# Reading the interface of a Rap1a minibinder

The starting design is a 66-residue minibinder with two helices, both lying against a mostly helical site on a Rap1a immunity protein domain-containing protein from Pseudomonas.

Target: MKAWIGATAIIGTLASGSAMALDGNGLLSSCQTTIKYSEGDKNVSAFDVGQCTGMVDGVEGAILVLNDSVTSNMKTCYPVAGTTNIQKARIVVKYLQEHPDQLHLPASMLTVIAYMGAFPCKK

Starting binder: DKLIIKVYFSFKNAFLNYYYFYLEDIEEKKKGGEDEDEIEKEEEQLRQMMFQFYIEFVQVVSFFLQ

The two are predicted to dock like this:
């Protein structure tokens, strides 16, 4: 099953433009779409909503797994009560809108940074 | 190793499960008059999502392990 993914990882070089990975511009767009979806607009792309939701949830999951293994300046301290994916999307959108000079950077990296800023660990 | 495997599956499940969930919810079926075009589009988006989660997983791991 996993081997299929590797085999079909067909050198997606057909779209060999610059963007192999999502950047901040794409993440901003997909998460704005996701917020519209959460507000009742079903005329949206499942790919965009899945992309944003996957990013905000996947990055949070990675941080939760890695948080005790990273240096203190790279830790994120999420609220004990938890957060919704829509709340996380809004946090990311706010960060991206506040930092247009960073939008060319990888989306996952910007998401990590947005979380560290939104949920700092007390010193 | 064990932590990185957990991260891999977290990313995989997040991206693929959310894509499938929203695909069903957004009602692709009600608009799907053009069955062949819709199937081809969904297959392309699935391939793109499979690529996307792997790329994002690698980038997050690299960020934390550098």
């Amino acid at each position: 099953m996993k081997a299929w993914i590797g085999a079909t990882a067909i050198i997606g070089t057909l779209a060999s433009g610059s963007a192999m990975a999502l950047d901040g511009n794409g993440l901003l767009s997909s998460c704005q779409t996701t917020i519209k979806y959460s507000e009742g607009d079903k005329n949206v792309s499942a790919f965009d909503v899945g992309q944003c939701t996957g990013m905000v949830d996947g990055v949070e999951g990675a941080i939760l797994v890695l948080n005790d293994s990273v240096t203190s300046n790279m830790k994120t301290c999420y609220p004990v009560a938890g957060t919704t994916n829509i709340q996380k999307a809004r946090i990311v959108v706010k960060y991206l809108q506040e930092h247009p000079d960073q939008l060319h950077l990888p989306a996952s990296m910007l998401t990590v940074i947005a979380y560290m800023g939104a949920f700092p660990c007390k010193k | 190793d064990k932590l990185i495997i957990k991260v891999y599956f977290s990313f995989k499940n997040a991206f693929l499960n959310y894509y499938y969930f929203y695909l069903e919810d957004i009602e692709e079926k009600k608009k799907g008059g053009e069955d062949e075009d819709e199937i081809e589009k969904e297959e392309e988006q699935l391939r793109q999502m499979m690529f996307q989660f792997y790329i994002e997983f690698v980038q997050v791991v690299s960020f934390f392990l550098q």

Binder helix 1 runs from target V65 and L66, across the small residues G58 and G54, to Y37 and A46. Helix 2 passes target F47, M55 and S108 and ends on a hydrophobic patch around V112.

All structures and binding outcomes here are computed predictions, not experimental measurements. Mutations are always in the binder, and each mutant is compared with the reference, the best design so far.

## 1. L3V, A14N and E56L

What happens when L3V and A14N in helix 1 join E56L in helix 2?

Prediction: The mutant ranks far lower. In the reference, L3 touches target V65, A14 sits against target G54 and D57, and E56 hydrogen-bonds to target S108. The mutant has no reliable pose, and no single mutation can be blamed.

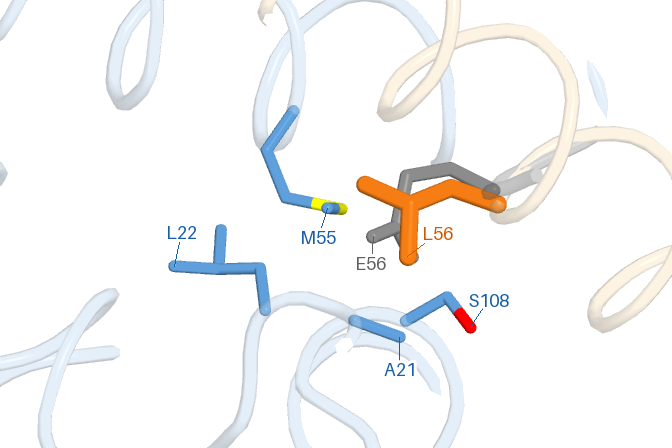
E56L near target L22, M55 and S108, with the old side chain gray, the new one orange and target residues blue. Throughout, dashed lines are the polar contacts of just the one model drawn; the text counts only contacts that most of the models share.

## 2. Y22F

What does removing a hydroxyl with Y22F do?

Prediction: It is expected to hurt greatly. Y22 lies among target Y37, A46, V49, G50 and T53. Phenylalanine keeps the ring, yet the binder cannot be placed with confidence. The hydroxyl had no modelled hydrogen bond to the target, so the contacts leave this unexplained.

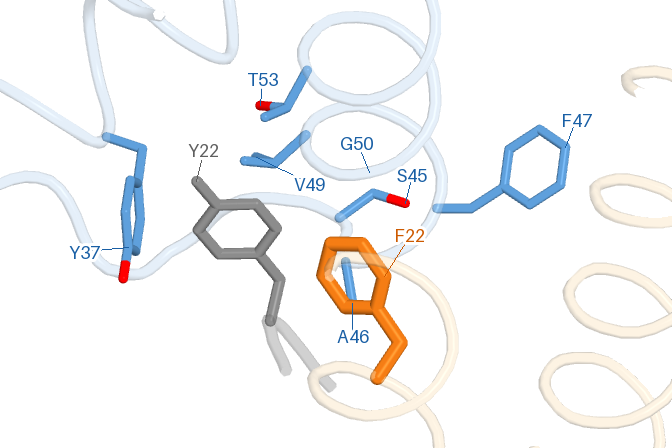
Y22F, laid onto the earlier design's pose, near target Y37, A46 and T53.

## 3. K12N, A14E and I26P

How does helix 1 fare with K12N, A14E and I26P?

Prediction: It ranks much lower, with an uncertain pose. K12 had no lasting target contact, while I26 rested on target Y37, V44 and A46. Proline may disrupt the helix, and E14 may be repelled by target D57.

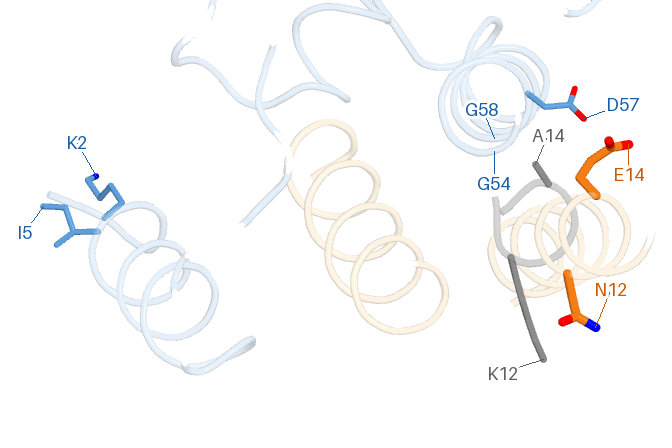
A14E and K12N with target K2, I5, G54 and D57.

## 4. D25G, Q48V and E56Y

What follows from combining D25G, Q48V and E56Y?

Prediction: The combination is expected to hurt. It replaces side chains that hydrogen-bond to target Y37 (D25) and S108 (E56), and one that leans on target F47 (Q48). No dependable pose emerges to separate their effects.

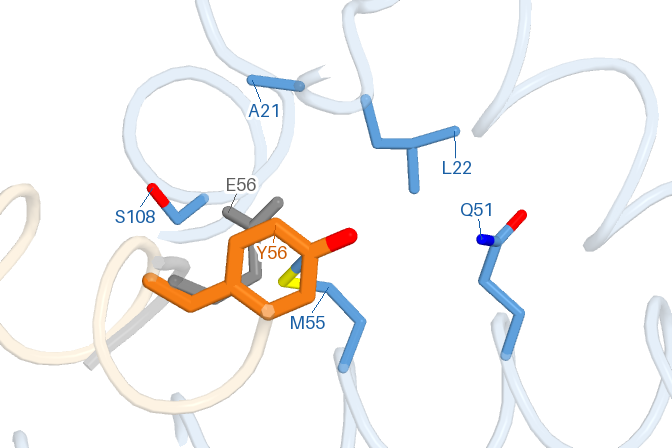
E56Y near target Q51, M55 and S108.

## 5. A14Q

How does A14Q alone compare?

Prediction: It ranks far below the reference, without a settled pose. Alanine fits closely against target G54 and D57, and this arrangement of the helices may leave too little room for glutamine.

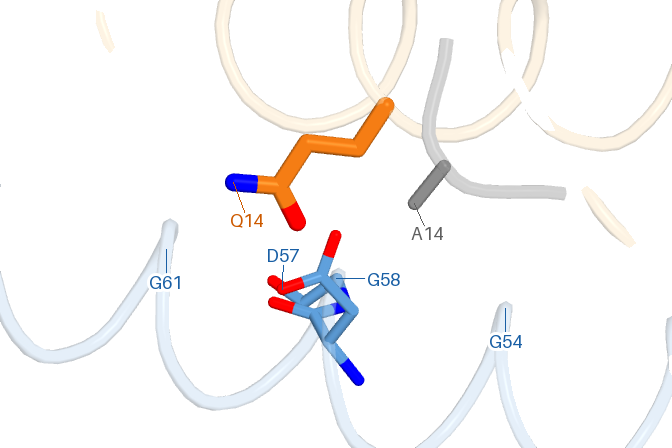
A14Q near target G54, D57 and G58.

## 6. A14N

What about a shorter amide, A14N?

Prediction: This too is expected to hurt badly. Asparagine could in principle hydrogen-bond to target D57, but no trustworthy pose forms. Crowding near target G54 is again a plausible cause.

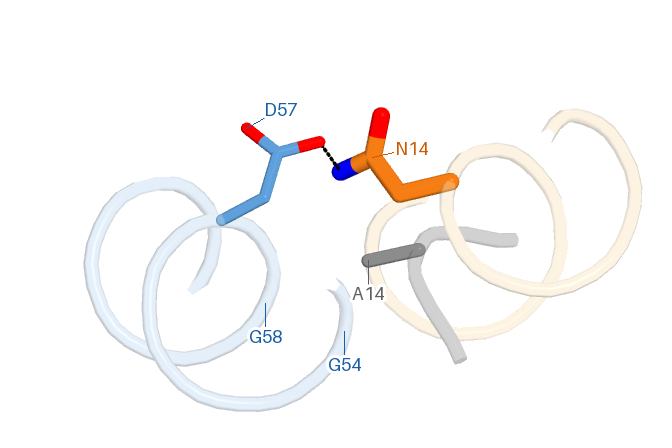
A14N near target G54, D57 and G58.

## 7. M50K

What does a positive charge from M50K do in helix 2?

Prediction: The mutant ranks far lower and its placement becomes uncertain. M50 has no consistent target contact, so the interface offers no explanation. Lysine might disturb the binder's own packing.

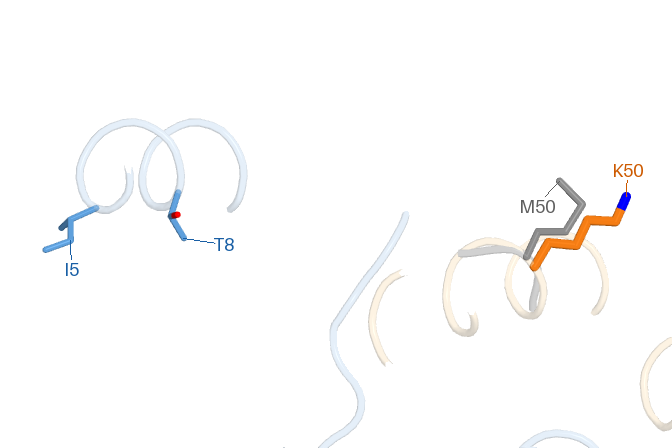
M50K with target I5 and T8.

## 8. Q45R

How does Q45R affect the design?

Prediction: It is expected to hurt severely. Q45 lies against the ring of target F47. Arginine can stack on aromatic rings, but here no reliable pose results, perhaps because of its extra length or charge.

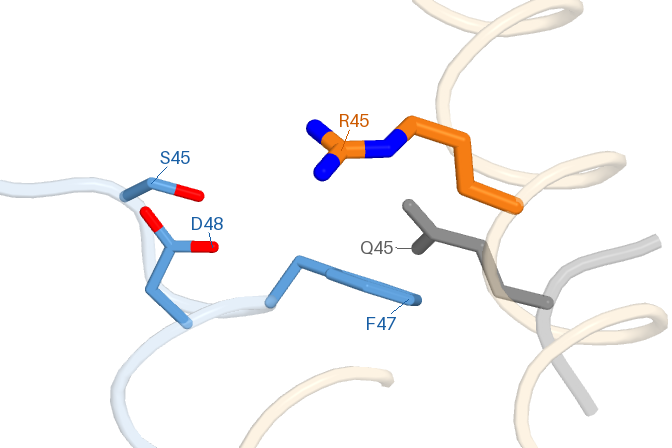
Q45R near target S45, F47 and D48.

## 9. Q45R, E56D and Q59E

What if Q45R comes with E56D and Q59E?

Prediction: The ranking is far lower, with no clear pose. E56 and Q59 both hydrogen-bond to target S108 in the reference; aspartate shortens one and glutamate charges the other. Q45R already ranked far lower alone, so their share is unknown.

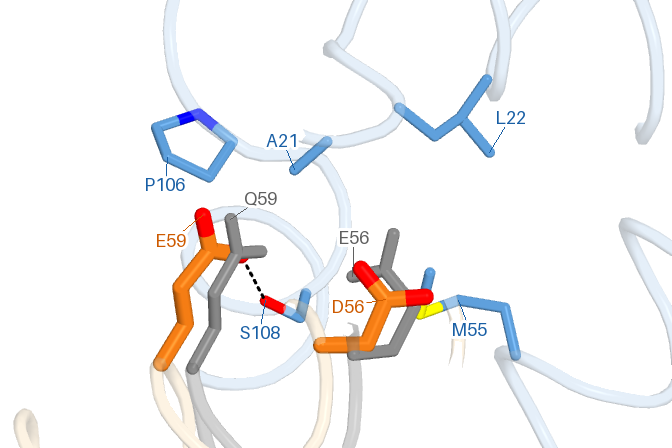
E56D and Q59E near target M55, P106 and S108.

## 10. L3I, Y22N and Q45V

Where do L3I, Y22N and Q45V leave the binder?

Prediction: They leave it ranked much lower and without a dependable pose. Asparagine removes the ring lying beside target Y37 and A46. The other mutations put β-branched residues, less suited to helices, opposite target V65 and F47. Any could contribute.

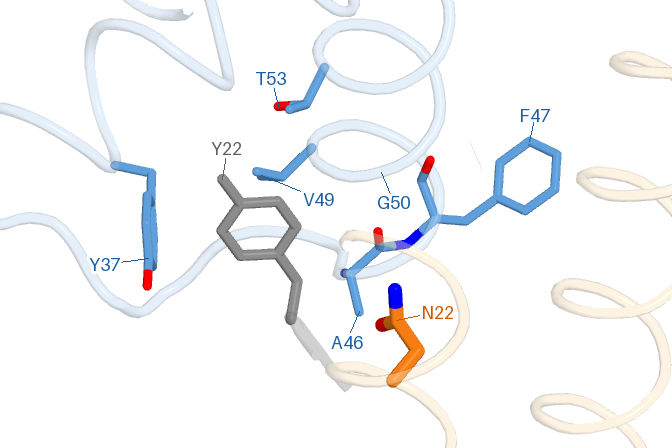
Y22N, laid onto the earlier design's pose, near target Y37, A46 and V49.

## 11. Y18G, V60L and F64L

What comes of Y18G in helix 1 with V60L and F64L in helix 2?

Prediction: The mutant ranks far higher and becomes the reference. Y18 rested on target T53 and D57 and hydrogen-bonded to target N85; glycine only grazes the surface. L60 settles onto target V59, A62 and S108, which valine scarcely reached. L64 keeps phenylalanine's contacts with target L66, V70 and V112, but not I63 or M74.

The pose shifts. Binder N17 now hydrogen-bonds to target D57, F21 meets target Y37 and S10 meets target G61. Binder A14 leaves target G54, and Y19 leaves target A46 and F47. Removing bulk may let the helices reseat, though the three mutations share the credit.

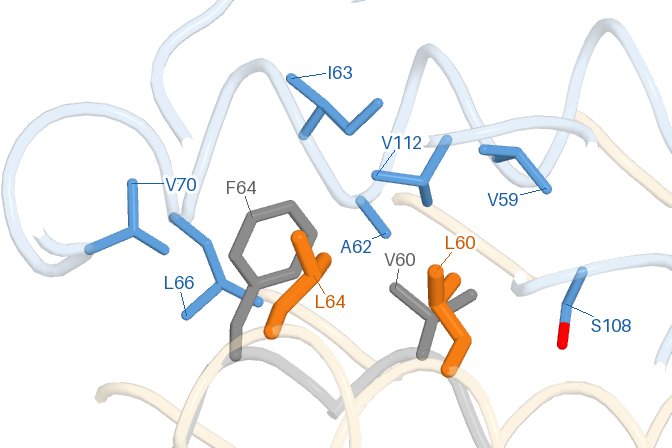
F64L and V60L near target V59, A62, L66 and V112.

## 12. F53Q

What is the effect of F53Q in helix 2?

Prediction: It is expected to hurt greatly. F53 covers target Q51, G54 and M55, whereas glutamine holds no lasting contact. Binder N17 and F21 also lose their hold on target D57 and Y37, although Y19 gains contacts. The ring probably anchors the pose by filling space over the glycine.

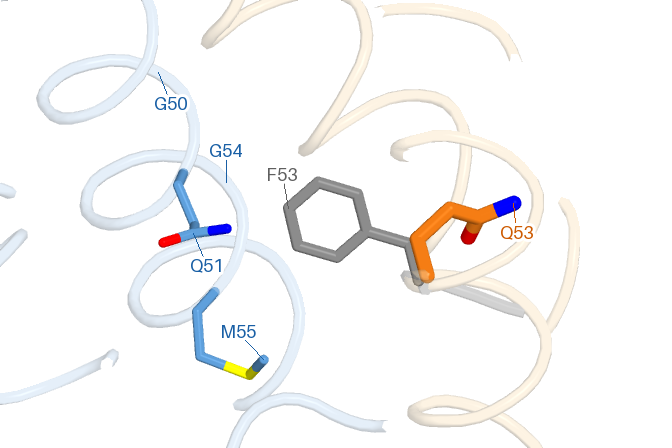
F53Q near target Q51, G54 and M55.

## 13. F15L, E44L and E56D

How do F15L, E44L and E56D perform together?

Prediction: They rank far lower, leaving the pose unresolved. F15 rested on target G54, while E44 only brushed target S16. Aspartate may be too short for E56's hydrogen bonds to target L22 and S108, but that mutation is not isolated.

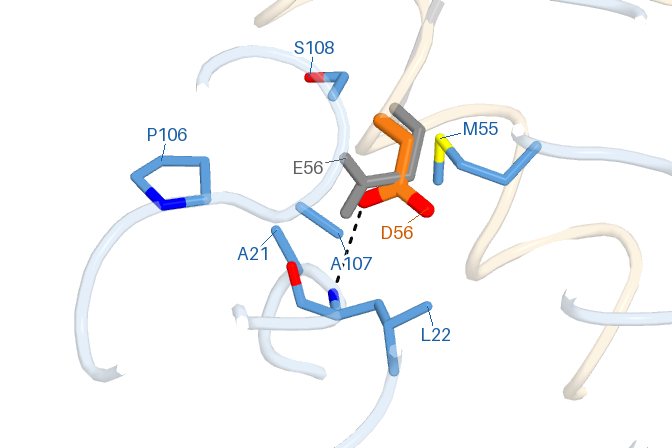
E56D near target L22, M55 and S108.

## 14. A14N

What does A14N do in the current reference?

Prediction: It is expected to help, and the mutant becomes the reference. Asparagine keeps alanine's contact with target D57 and adds a hydrogen bond to it, while binder S10 loses target G61. The same mutation ranked far lower in mutant 6. The shift away from target G54 has probably made room for it.

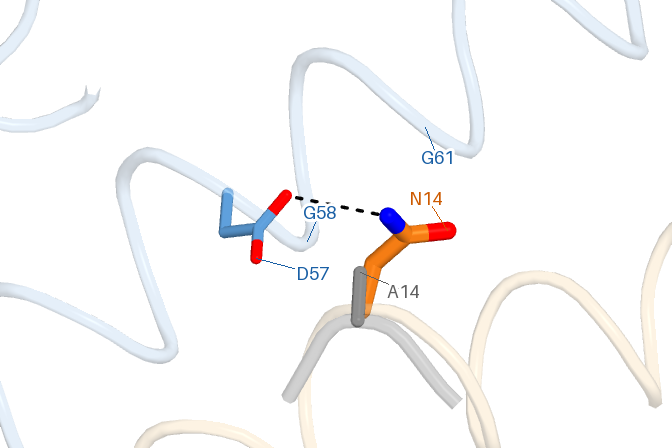
A14N near target D57, G58 and G61.

## 15. E56L

What happens with E56L on its own?

Prediction: The ranking is about the same, so the reference stays. Leucine gives up glutamate's side-chain hydrogen bonds but nestles against target L22, M55 and S108, with a backbone hydrogen bond to S108. Binder V7 and S10 gain contacts, while N14 and F15 lose some. Hydrophobic packing seems to offset the losses.

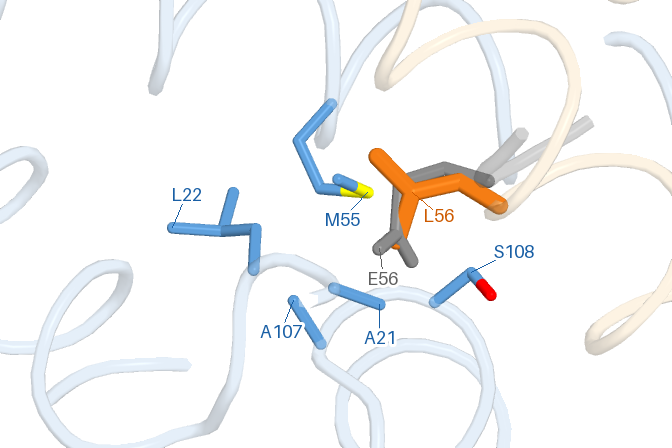
E56L near target L22, M55 and S108.

## 16. Y19I, Y22F and V58L

How does the combination of Y19I, Y22F and V58L compare?

Prediction: It ranks far lower. F22 still touches target A46 and F47, I19 merely skims target G50, and binder position 58 remains without a steady contact. These local changes explain little. Elsewhere, despite gains at binder V7 and S10, N14 loses its hydrogen bond to target D57 and Q52 its bond to target M20.

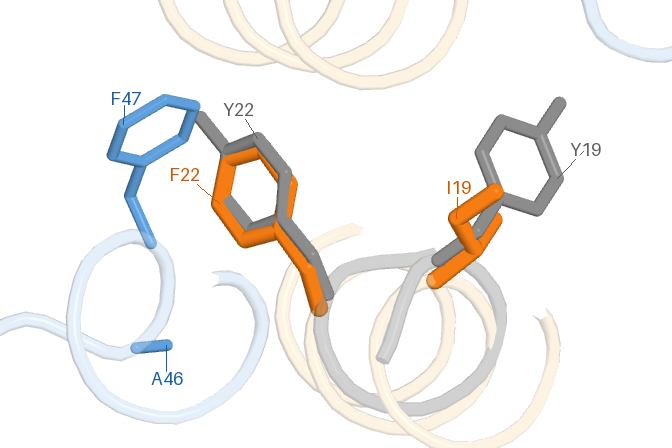
Y22F and Y19I with target A46 and F47.

## What the target wants

The best design carries Y18G, V60L, F64L and A14N. It ranks far above the start, with a confidently predicted interface.

Final binder: DKLIIKVYFSFKNNFLNGYYFYLEDIEEKKKGGEDEDEIEKEEEQLRQMMFQFYIEFVQLVSFLLQ

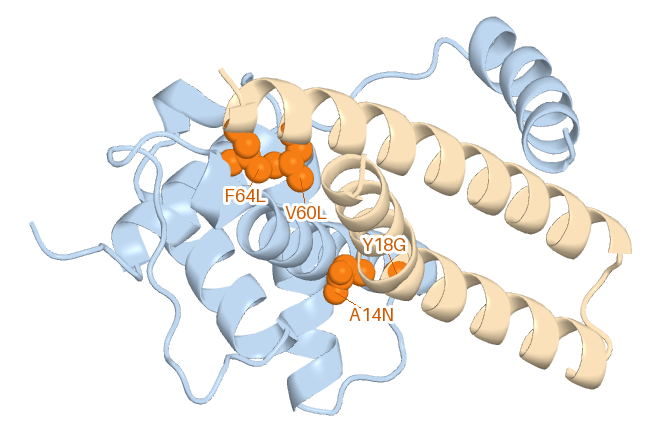
The final complex, with the target pale blue, the binder pale orange and side chains that differ from the start as orange spheres.

The predictions favor aromatic rings over the target's small residues: binder F53 and F15 over G54, and F21 and Y22 around A46. They favor hydrophobic side chains at the end of helix 2, with L60, F63 and L64 covering target V59, L66 and V112. Binder N14 and N17 supply short hydrogen-bond donors for target D57. Position 56 accepts glutamate or leucine beside target S108.

The predictions argue against replacing the ring at 53 with glutamine, and against enlarging position 14 while it presses on target G54. In the starting pose they also disfavor Y22F, Q45R and M50K. Glycine at 18 belongs to the favored design, but it was introduced only together with the leucines at 60 and 64.